# Designing a Three-Helix Minibinder Against a DUF3168 Domain-Containing Protein

The target is a DUF3168 domain-containing protein from *Dysgonomonas*.

Target sequence: MKRSKIYKPLRDQAIVGMPYLQFRDLQKGQMSKPRENYPIPLPALFIEIGDVRFSNLLEHQQKGDVIISMYLYMDMVTDSFDTAELENETIELLDYMDDVFQTFEGFAVPGLTPLVRQTEYRPQYGARFIMFRVDFTTTLDSGKVNNNTIIDKPEPEITNNSKGYKF

Starting binder sequence, 64 residues: SAEREARLNRETDEMIAAMRNGEDVSYESFMALLHDIALAGPSMRPAGERLISEYVAYKKRKAQ

Predicted starting complex, target first:
């Protein structure tokens, strides 16, 4: 299964569940590379499609596990003397963090099982942003292992060097 | 997860009490607790909203 066939449904689901996002793309470390020198408008969501790990099942079937990681980048919440702004920004932070789970939990990409949250990470602070990461696990059913043998080892990693896309 | 929620509710109550008593509560400690509450899930949202409201009131009192 091509990574672009996984990415597009996830991006479209982000549009539905997080319509306020100003930017959406495949994760390529864009926020850690200021020399690439285009301002990415926040809030932004980057989607990482991890390596597929295959395991053997009974009856010559394989199970391919993949981790899909959601990287939400948000503006810094400022400790402002404008208490209305502070209140709004902190409420917004809670809403945006909740929205990652609400948008993707149980979402089914064609050919994959519904996404299940595996790990949420404590937010990390950059110079001008807060980054929140959530990992989801899912499985692709690649059908049966070939009819000749049960394969004990996972297949090689599948990497897609697709160009980054803006929403 | 019941233990995590009980701990976070206790920490929230303690920080609110500190703010109401005029003790120093840093922005960093407030945000750290708020992040932990957010990570605990939707059942903890009321605690998060209460903590925000109390921190706002605390900032207003200190601005006088």
């Amino acid at each position: 299964m091509k990574r672009s066939k996984i990415y597009k449904p996830l991006r479209d689901q982000a549009i539905v569940g997080m319509p306020y996002l100003q930017f959406r793309d495949l994760q390529k470390g864009q926020m850690s590379k200021p020399r690439e020198n285009y301002p990415i408008p926040l809030p932004a969501l980057f989607i990482e499609i991890g390596d597929v790990r295959f395991s053997n099942l009974l009856e010559h079937q394989q199970k391919g596990d993949v981790i899909i990681s959601m990287y939400l980048y948000m503006d810094m919440v400022t400790d402002s003397f404008d208490t209305a702004e502070l209140e709004n920004e902190t409420i917004e932070l809670l809403d945006y963090m909740d929205d990652v789970f609400q948008t993707f939990e149980g979402f089914a990409v064609p050919g994959l099982t519904p996404l299940v949250r595996q790990t949420e990470y404590r937010p990390q602070y950059g110079a001008r942003f807060i980054m929140f990461r959530v990992d989801f696990t899912t499985t692709l059913d690649s059908g049966k292992v070939n009819n000749n043998t049960i394969i004990d080892k996972p297949e090689p990693e599948i990497t897609n060097n697709s160009k980054g896309y803006k929403f | 997860s019941a233990e995590r929620e009980a701990r976070l509710n206790r920490e929230t109550d303690e920080m609110i009490a500190a703010m109401r008593n005029g003790e120093d509560v840093s922005y960093e400690s407030f945000m750290a607790l708020l992040h932990d509450i957010a990570l605990a899930g939707p059942s903890m949202r009321p605690a998060g909203e209460r903590l925000i409201s109390e921190y706002v009131a605390y900032k207003k009192r200190k601005a006088q």

Every structure and every effect on binding described here was computed from models; none was measured.

## Helix 3 and the central face of helix 2

The first variant carried a single mutation, K59A, on helix 3 of the binder. Predicted affinity for the target fell far below that of the parent sequence. In the parent, K59 formed a salt bridge with the target's D79. Alanine has no charge with which to replace it, and the variant could not be placed on the target with any confidence. The lost charge pair is the likely reason. The parent sequence stayed as it was.

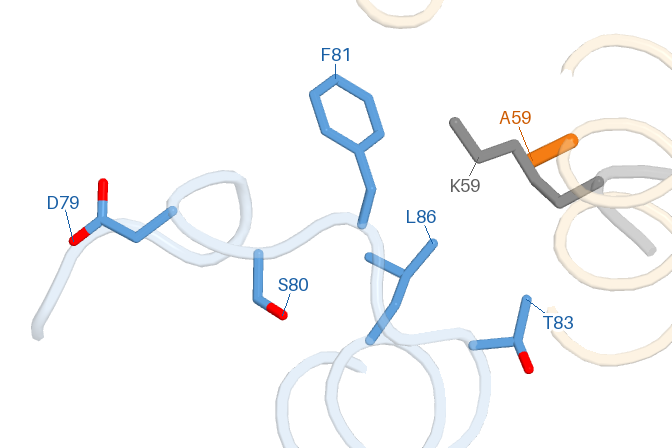
Close-up of K59A, with the old side chain in gray, the new one in orange and the target's D79, S80, F81, T83 and L86 in blue. Throughout, dashed lines are the polar contacts of just the one model drawn; the text counts only contacts that most of the models share.

The next variant combined L34F and L39K on helix 2 with K60R on helix 3. Against the target, it was predicted to perform far worse than the parent sequence. L34 had rested against T90 and L94 of the target, L39 against M97, E120 and F132, and K60 against T83. No trustworthy pose emerged for the variant, so its new contacts are unknown. Placing a charged lysine where leucine had met M97 and F132 may have contributed, but the three mutations were not separated. The parent was retained.

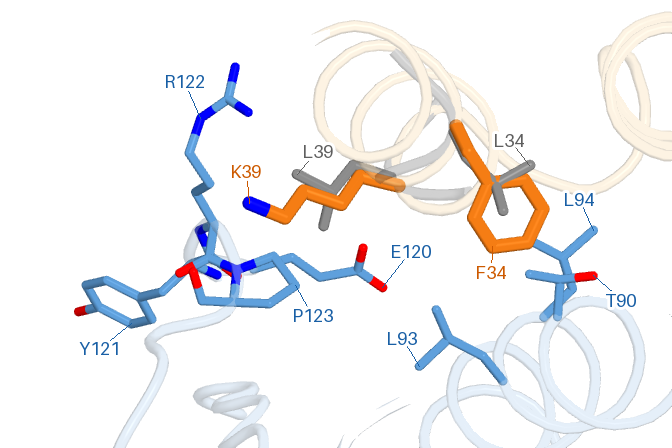
L34F and L39K laid onto the parent's pose, near the target's T90, L93, L94, E120, Y121, R122 and P123.

K60L then changed the helix 3 lysine alone. Its modelled affinity stood about level with that of the parent sequence. Both side chains lay against the target's T83, and K60 had made no salt bridge there. An exchange of charge for greasy bulk therefore seems to have cost little at this position. The mutation was not carried forward.

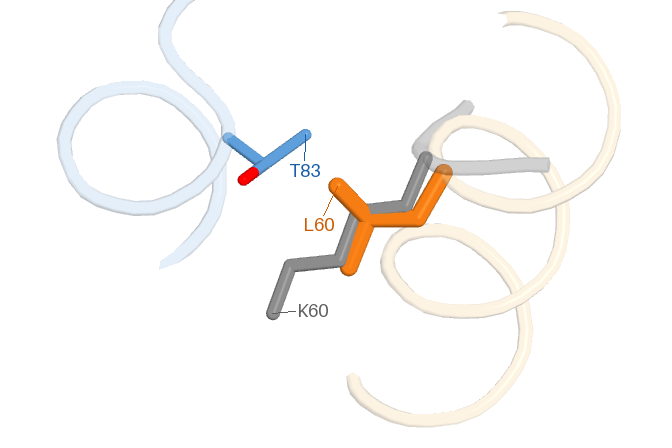
Close-up of K60L beside the target's T83.

## The faces of helices 2 and 3

Another variant joined Y27F and L39I on helix 2 to Y55F on helix 3. With these changes, the binder was expected to hold the target about as well as the parent did. Y27 gave up a hydrogen bond to the backbone of the target's V77, though F27 still touched V77, T78 and D79 and also reached L86. Y55 lost its hydrogen bond to D79 but kept its contact with L86. I39 met R122 and F132, where L39 had met M97, E120 and F132. Elsewhere, the binder's R45 lost its salt bridge with D98. The near-equal result suggests that the two tyrosine hydroxyls were not essential, at least in this combination. The parent remained in place.

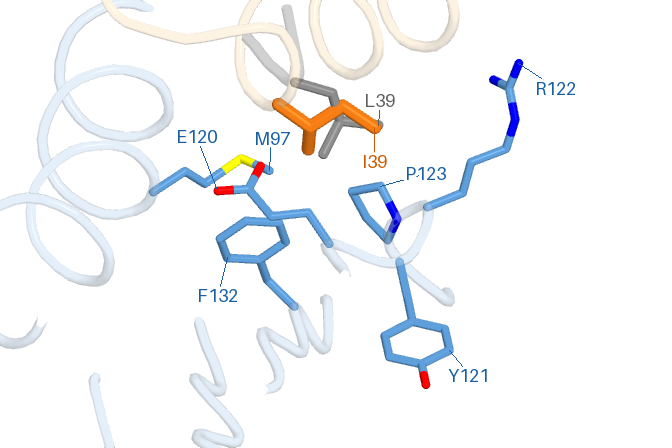
Close-up of L39I near the target's M97, E120, Y121, R122, P123 and F132.

The following variant placed R45Q, I52T and K59R together on helix 3. The prediction was that its complex with the target would form far less readily than the parent's. In the parent, R45 formed salt bridges with D95 and D98 and lay against L94. I52 sat among E87, T90, I91 and L94, and K59 paired with D79. The variant had no reliable pose. Glutamine cannot supply arginine's charge, and threonine is smaller and more polar than isoleucine, so either change could have hurt; the test does not say which did. None of the three was kept.

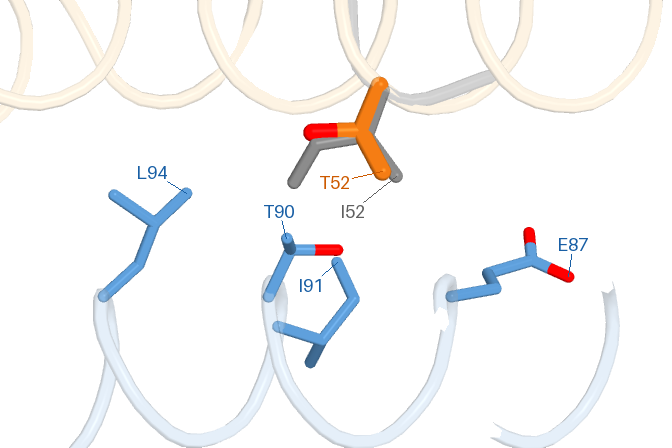
I52T laid onto the parent's pose, among the target's E87, T90, I91 and L94.

I52T also appeared with M31Q and L34V in the next variant. This combination was predicted to lower affinity for the target by a large margin relative to the parent sequence. M31 had touched V77, L34 had covered T90 and L94, and I52 had filled the space by E87, T90, I91 and L94. Again, the variant could not be docked convincingly. All three mutations reduced size or greasiness on a largely hydrophobic face, which is a plausible cause, though their shares cannot be divided. The parent sequence was unchanged.

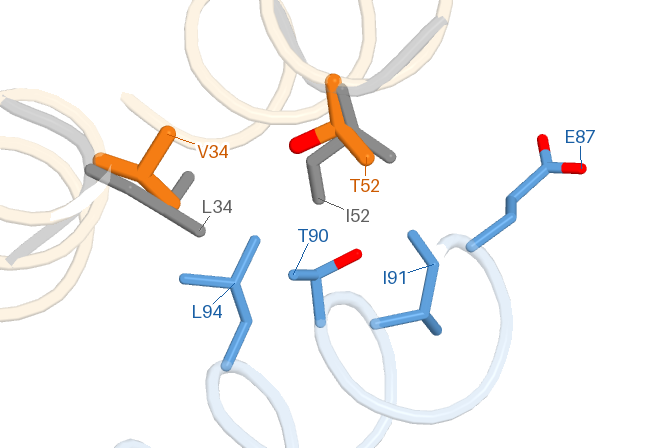
L34V and I52T laid onto the parent's pose, with the target's E87, T90, I91 and L94.

## The loop between helices 2 and 3

P42R was a single mutation in the loop joining helices 2 and 3. The modelled binder held the target better than the parent sequence did. P42 had made only slight contact with the target's Q102. R42 lay against D98 and Q102 and formed a salt bridge with D98. The binder's R45 lost its own salt bridge with D98, so the charge pairing there partly changed hands. A positive charge near this acidic residue probably favored binding. P42R was carried into the new parent sequence.

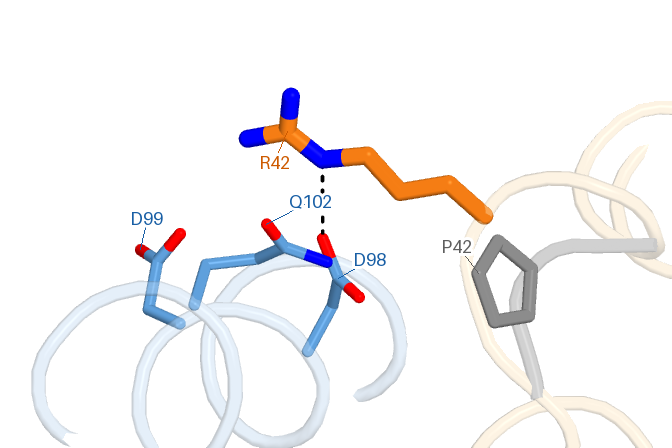
Close-up of P42R near the target's D98, D99 and Q102.

## Helix 2 along the strands

In the R42 background, M31F replaced a flexible helix 2 side chain with an aromatic ring. Affinity for the target was predicted to be lower than that of the parent sequence. M31 had touched V77; F31 touched V77, L93, Y125 and I130. K59 gained a hydrogen bond to the backbone of S80, while R42 lost its packing against D98 and Y55 its hydrogen bond to D79. More contacts at position 31 thus did not bring a better prediction, and the contact changes do not clearly explain why. M31 was retained.

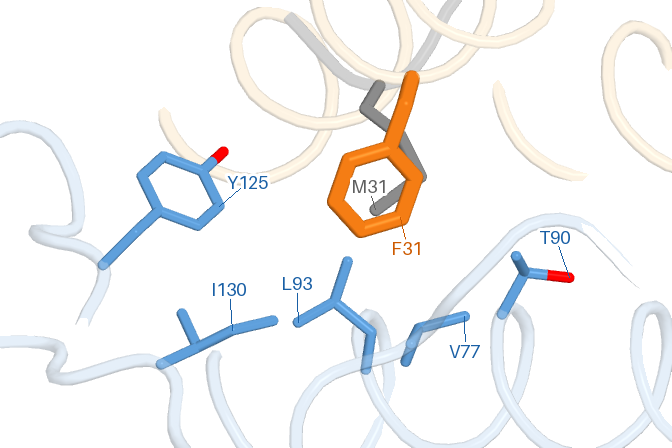
Close-up of M31F with the target's V77, T90, L93, Y125 and I130.

Y27H changed a single residue on helix 2. Against the target, this form was predicted to outperform the parent sequence. Both side chains made a hydrogen bond to the backbone of V77 and touched D79; Y27 also touched T78, and H27 the side of V77. Elsewhere, H35 gained contact with I130, and Y55 lost its hydrogen bond to D79. These small shifts do not account for the improvement in any obvious way. Y27H joined P42R in the parent sequence.

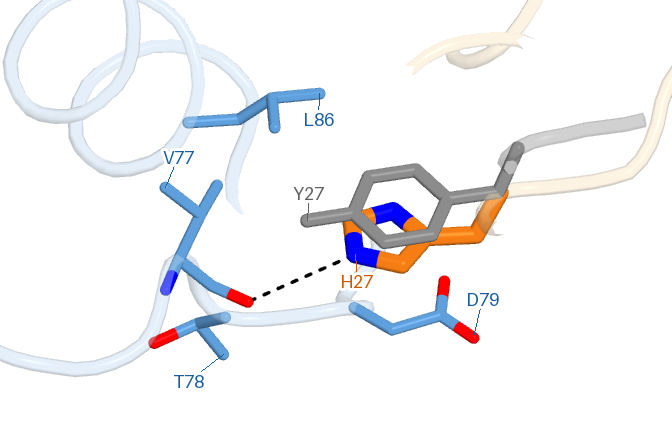
Close-up of Y27H near the target's V77, T78, D79 and L86.

Three helix 2 mutations followed together: H35L, D36E and L39A. Predicted affinity stood above that of the parent sequence. H35 had touched L93, P123, Y125 and I130 and formed a hydrogen bond with Y125; L35 gave up that bond and met M97, P123, Y125 and I130. E36 kept D36's salt bridge with R122. L39 had touched M97, E120, R122 and F132, whereas the smaller A39 met only P123 and F132. Elsewhere, R4 of the binder gained a salt bridge with E120, M31 reached Y125, and R7 came near the like-charged R122. Leucine suits the greasy surroundings of position 35, but the gain belongs to the set, not to any one member. All three mutations were carried forward.

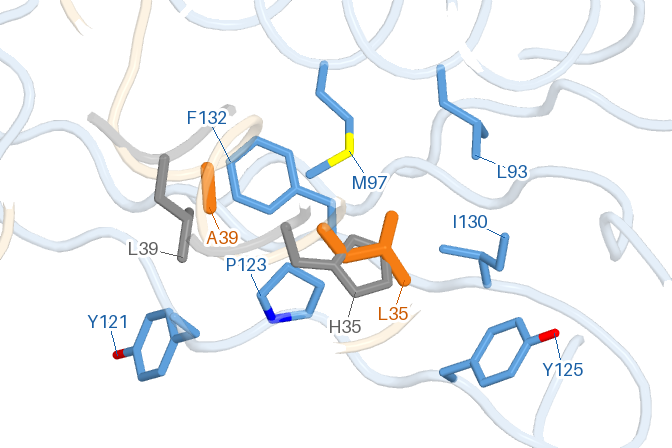
Close-up of H35L and L39A with the target's L93, M97, Y121, P123, Y125, I130 and F132.

## Position 27 and its surroundings

The next variant combined H27D on helix 2 with G48D and K60T on helix 3. It was expected to form its complex with the target far less readily than the parent sequence. H27 had formed hydrogen bonds to the backbone of V77 and D79 and to Y125, and had touched T78 and D79. G48 had made slight contact with L94, and K60 had rested against T83. No dependable pose was found. Aspartate at position 27 would bring negative charge toward the target's D79, a possible source of repulsion, though the other two mutations may share the blame. The parent stood.

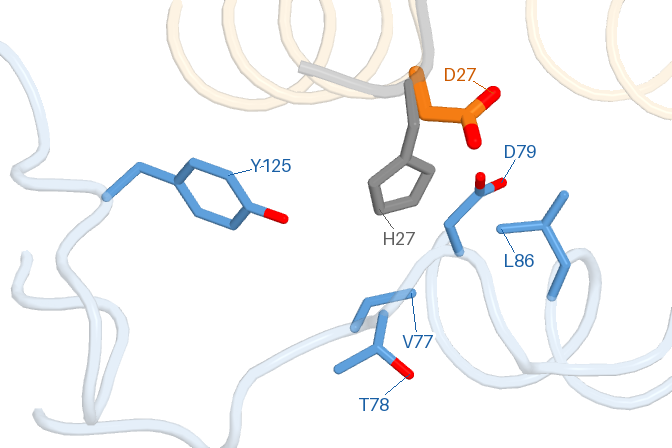
H27D laid onto the parent's pose, near the target's V77, T78, D79, L86 and Y125.

H27F tested the same position alone. Affinity was predicted to be about the same as for the parent sequence. F27 lost all the hydrogen bonds of H27 but touched V77, T78, D79 and L86. Y55 regained a hydrogen bond to D79, and K59 formed hydrogen bonds to the backbone of D79 and F81. Added ring contacts may have offset the lost polar ones. H27 was kept.

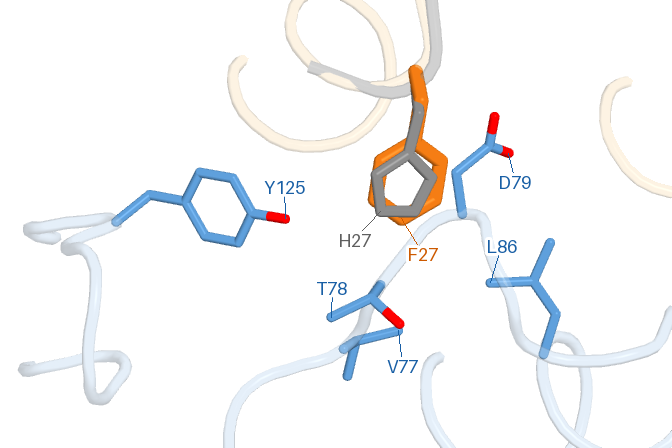
Close-up of H27F with the target's V77, T78, D79, L86 and Y125.

## Outer charges and the Y55 ring

E36Y replaced an acid on helix 2 with an aromatic residue. In the models, this variant performed on a par with the parent sequence. The salt bridge between E36 and the target's R122 disappeared, but Y36 still lay against R122. Contact from the ring may have made up for the missing charge pair. E36 stayed in the parent.

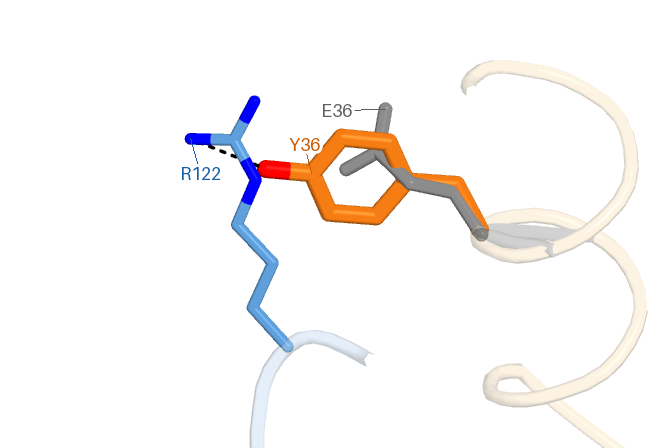
Close-up of E36Y beside the target's R122.

Y55F removed one hydroxyl from helix 3. Modelled affinity was about level with that of the parent sequence. Both rings touched L86, and in this parent Y55 had no hydrogen bond to lose. The only other listed change was that R7 no longer sat close to the like-charged R122. The ring, rather than the hydroxyl, appears to be what matters here. Y55 was retained.

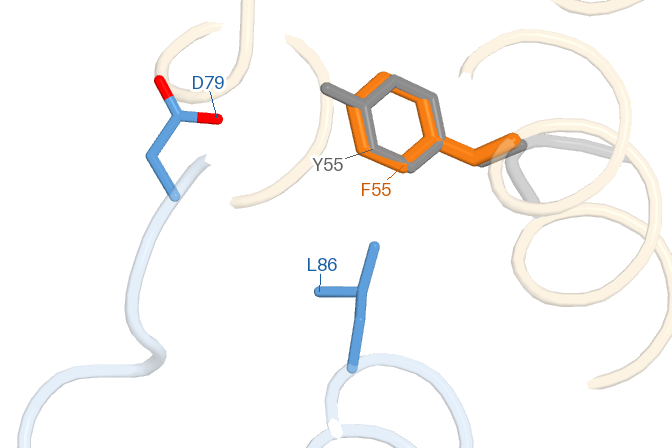
Close-up of Y55F near the target's D79 and L86.

A further variant brought together A39G on helix 2 and R45H and K59R on helix 3. The complex was predicted to form less readily than the parent's. G39 made only slight contact with M97 and F132, where A39 had met P123 and F132. H45 lost R45's salt bridge with D95, although it gained a hydrogen bond to the backbone of L94 and touched D98. R59 kept the salt bridge with D79 and added a hydrogen bond to the backbone of S80. The weakened contacts at positions 39 and 45 are the likelier causes, but the mutations were not tested apart. The parent was unchanged.

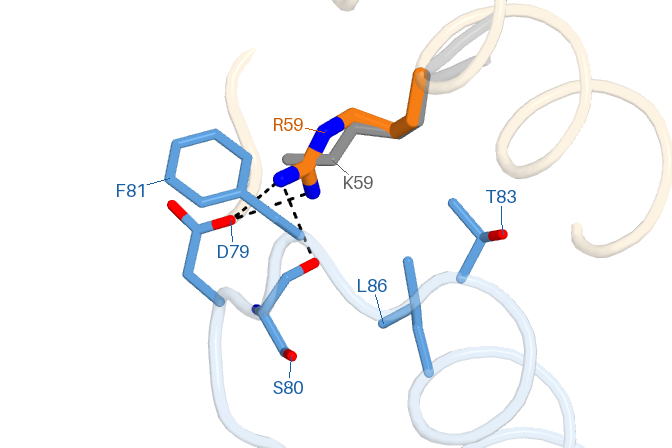
Close-up of K59R with the target's D79, S80, F81, T83 and L86.

R4N altered helix 1. Affinity for the target was predicted to hold steady, about equal to that of the parent sequence. R4 had formed a salt bridge with E120, while N4 made no lasting contact with the target. That charge pair therefore seems to have added little. R4 was kept.

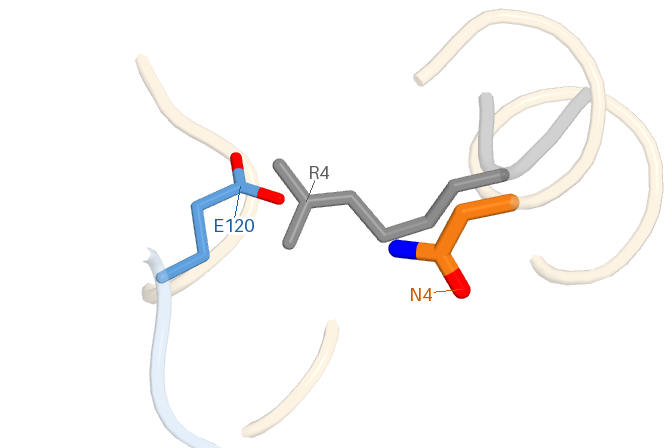
Close-up of R4N near the target's E120.

The best design overall was thus the parent carrying Y27H, H35L, D36E, L39A and P42R, predicted to bind far better than the starting sequence.

Final binder sequence: SAEREARLNRETDEMIAAMRNGEDVSHESFMALLLEIAAAGRSMRPAGERLISEYVAYKKRKAQ

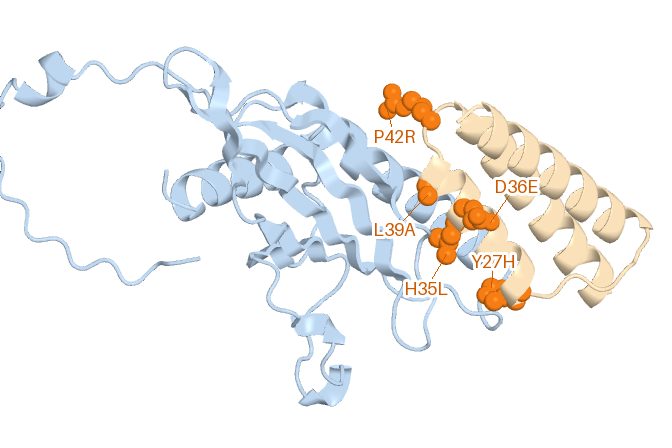
The whole final complex, with the target in pale blue, the binder in pale orange and the side chains that differ from the start as orange spheres.

## What this target wants from a binder

The predictions favor positive charge facing the target's acidic residues. Lysine at 59, opposite D79, was the clearest case: alanine alone was far worse, and arginine appeared only in losing combinations. Arginine at 42, near D98, helped on its own. Arginine at 45, near D95, is also worth keeping, though its replacements were never tested alone.

Between these charges, the surface around T90, I91 and L94 appears to want greasy side chains. Leucine at 34 and isoleucine at 52 are the safe choices, since every combination that changed them lost heavily. Methionine suited 31 better than phenylalanine did. Leucine at 35 and alanine at 39 belonged to a successful set; at 39, lysine and glycine appeared only in losing ones.

Other positions were more forgiving. Histidine at 27 was favored over tyrosine and matched by phenylalanine, whereas aspartate there is best avoided, with some doubt because it was tested in company. An aromatic ring at 55 sufficed without its hydroxyl. The salt bridges from 36 to R122 and from 4 to E120 could be lost at little predicted cost, and leucine could stand in for lysine at 60.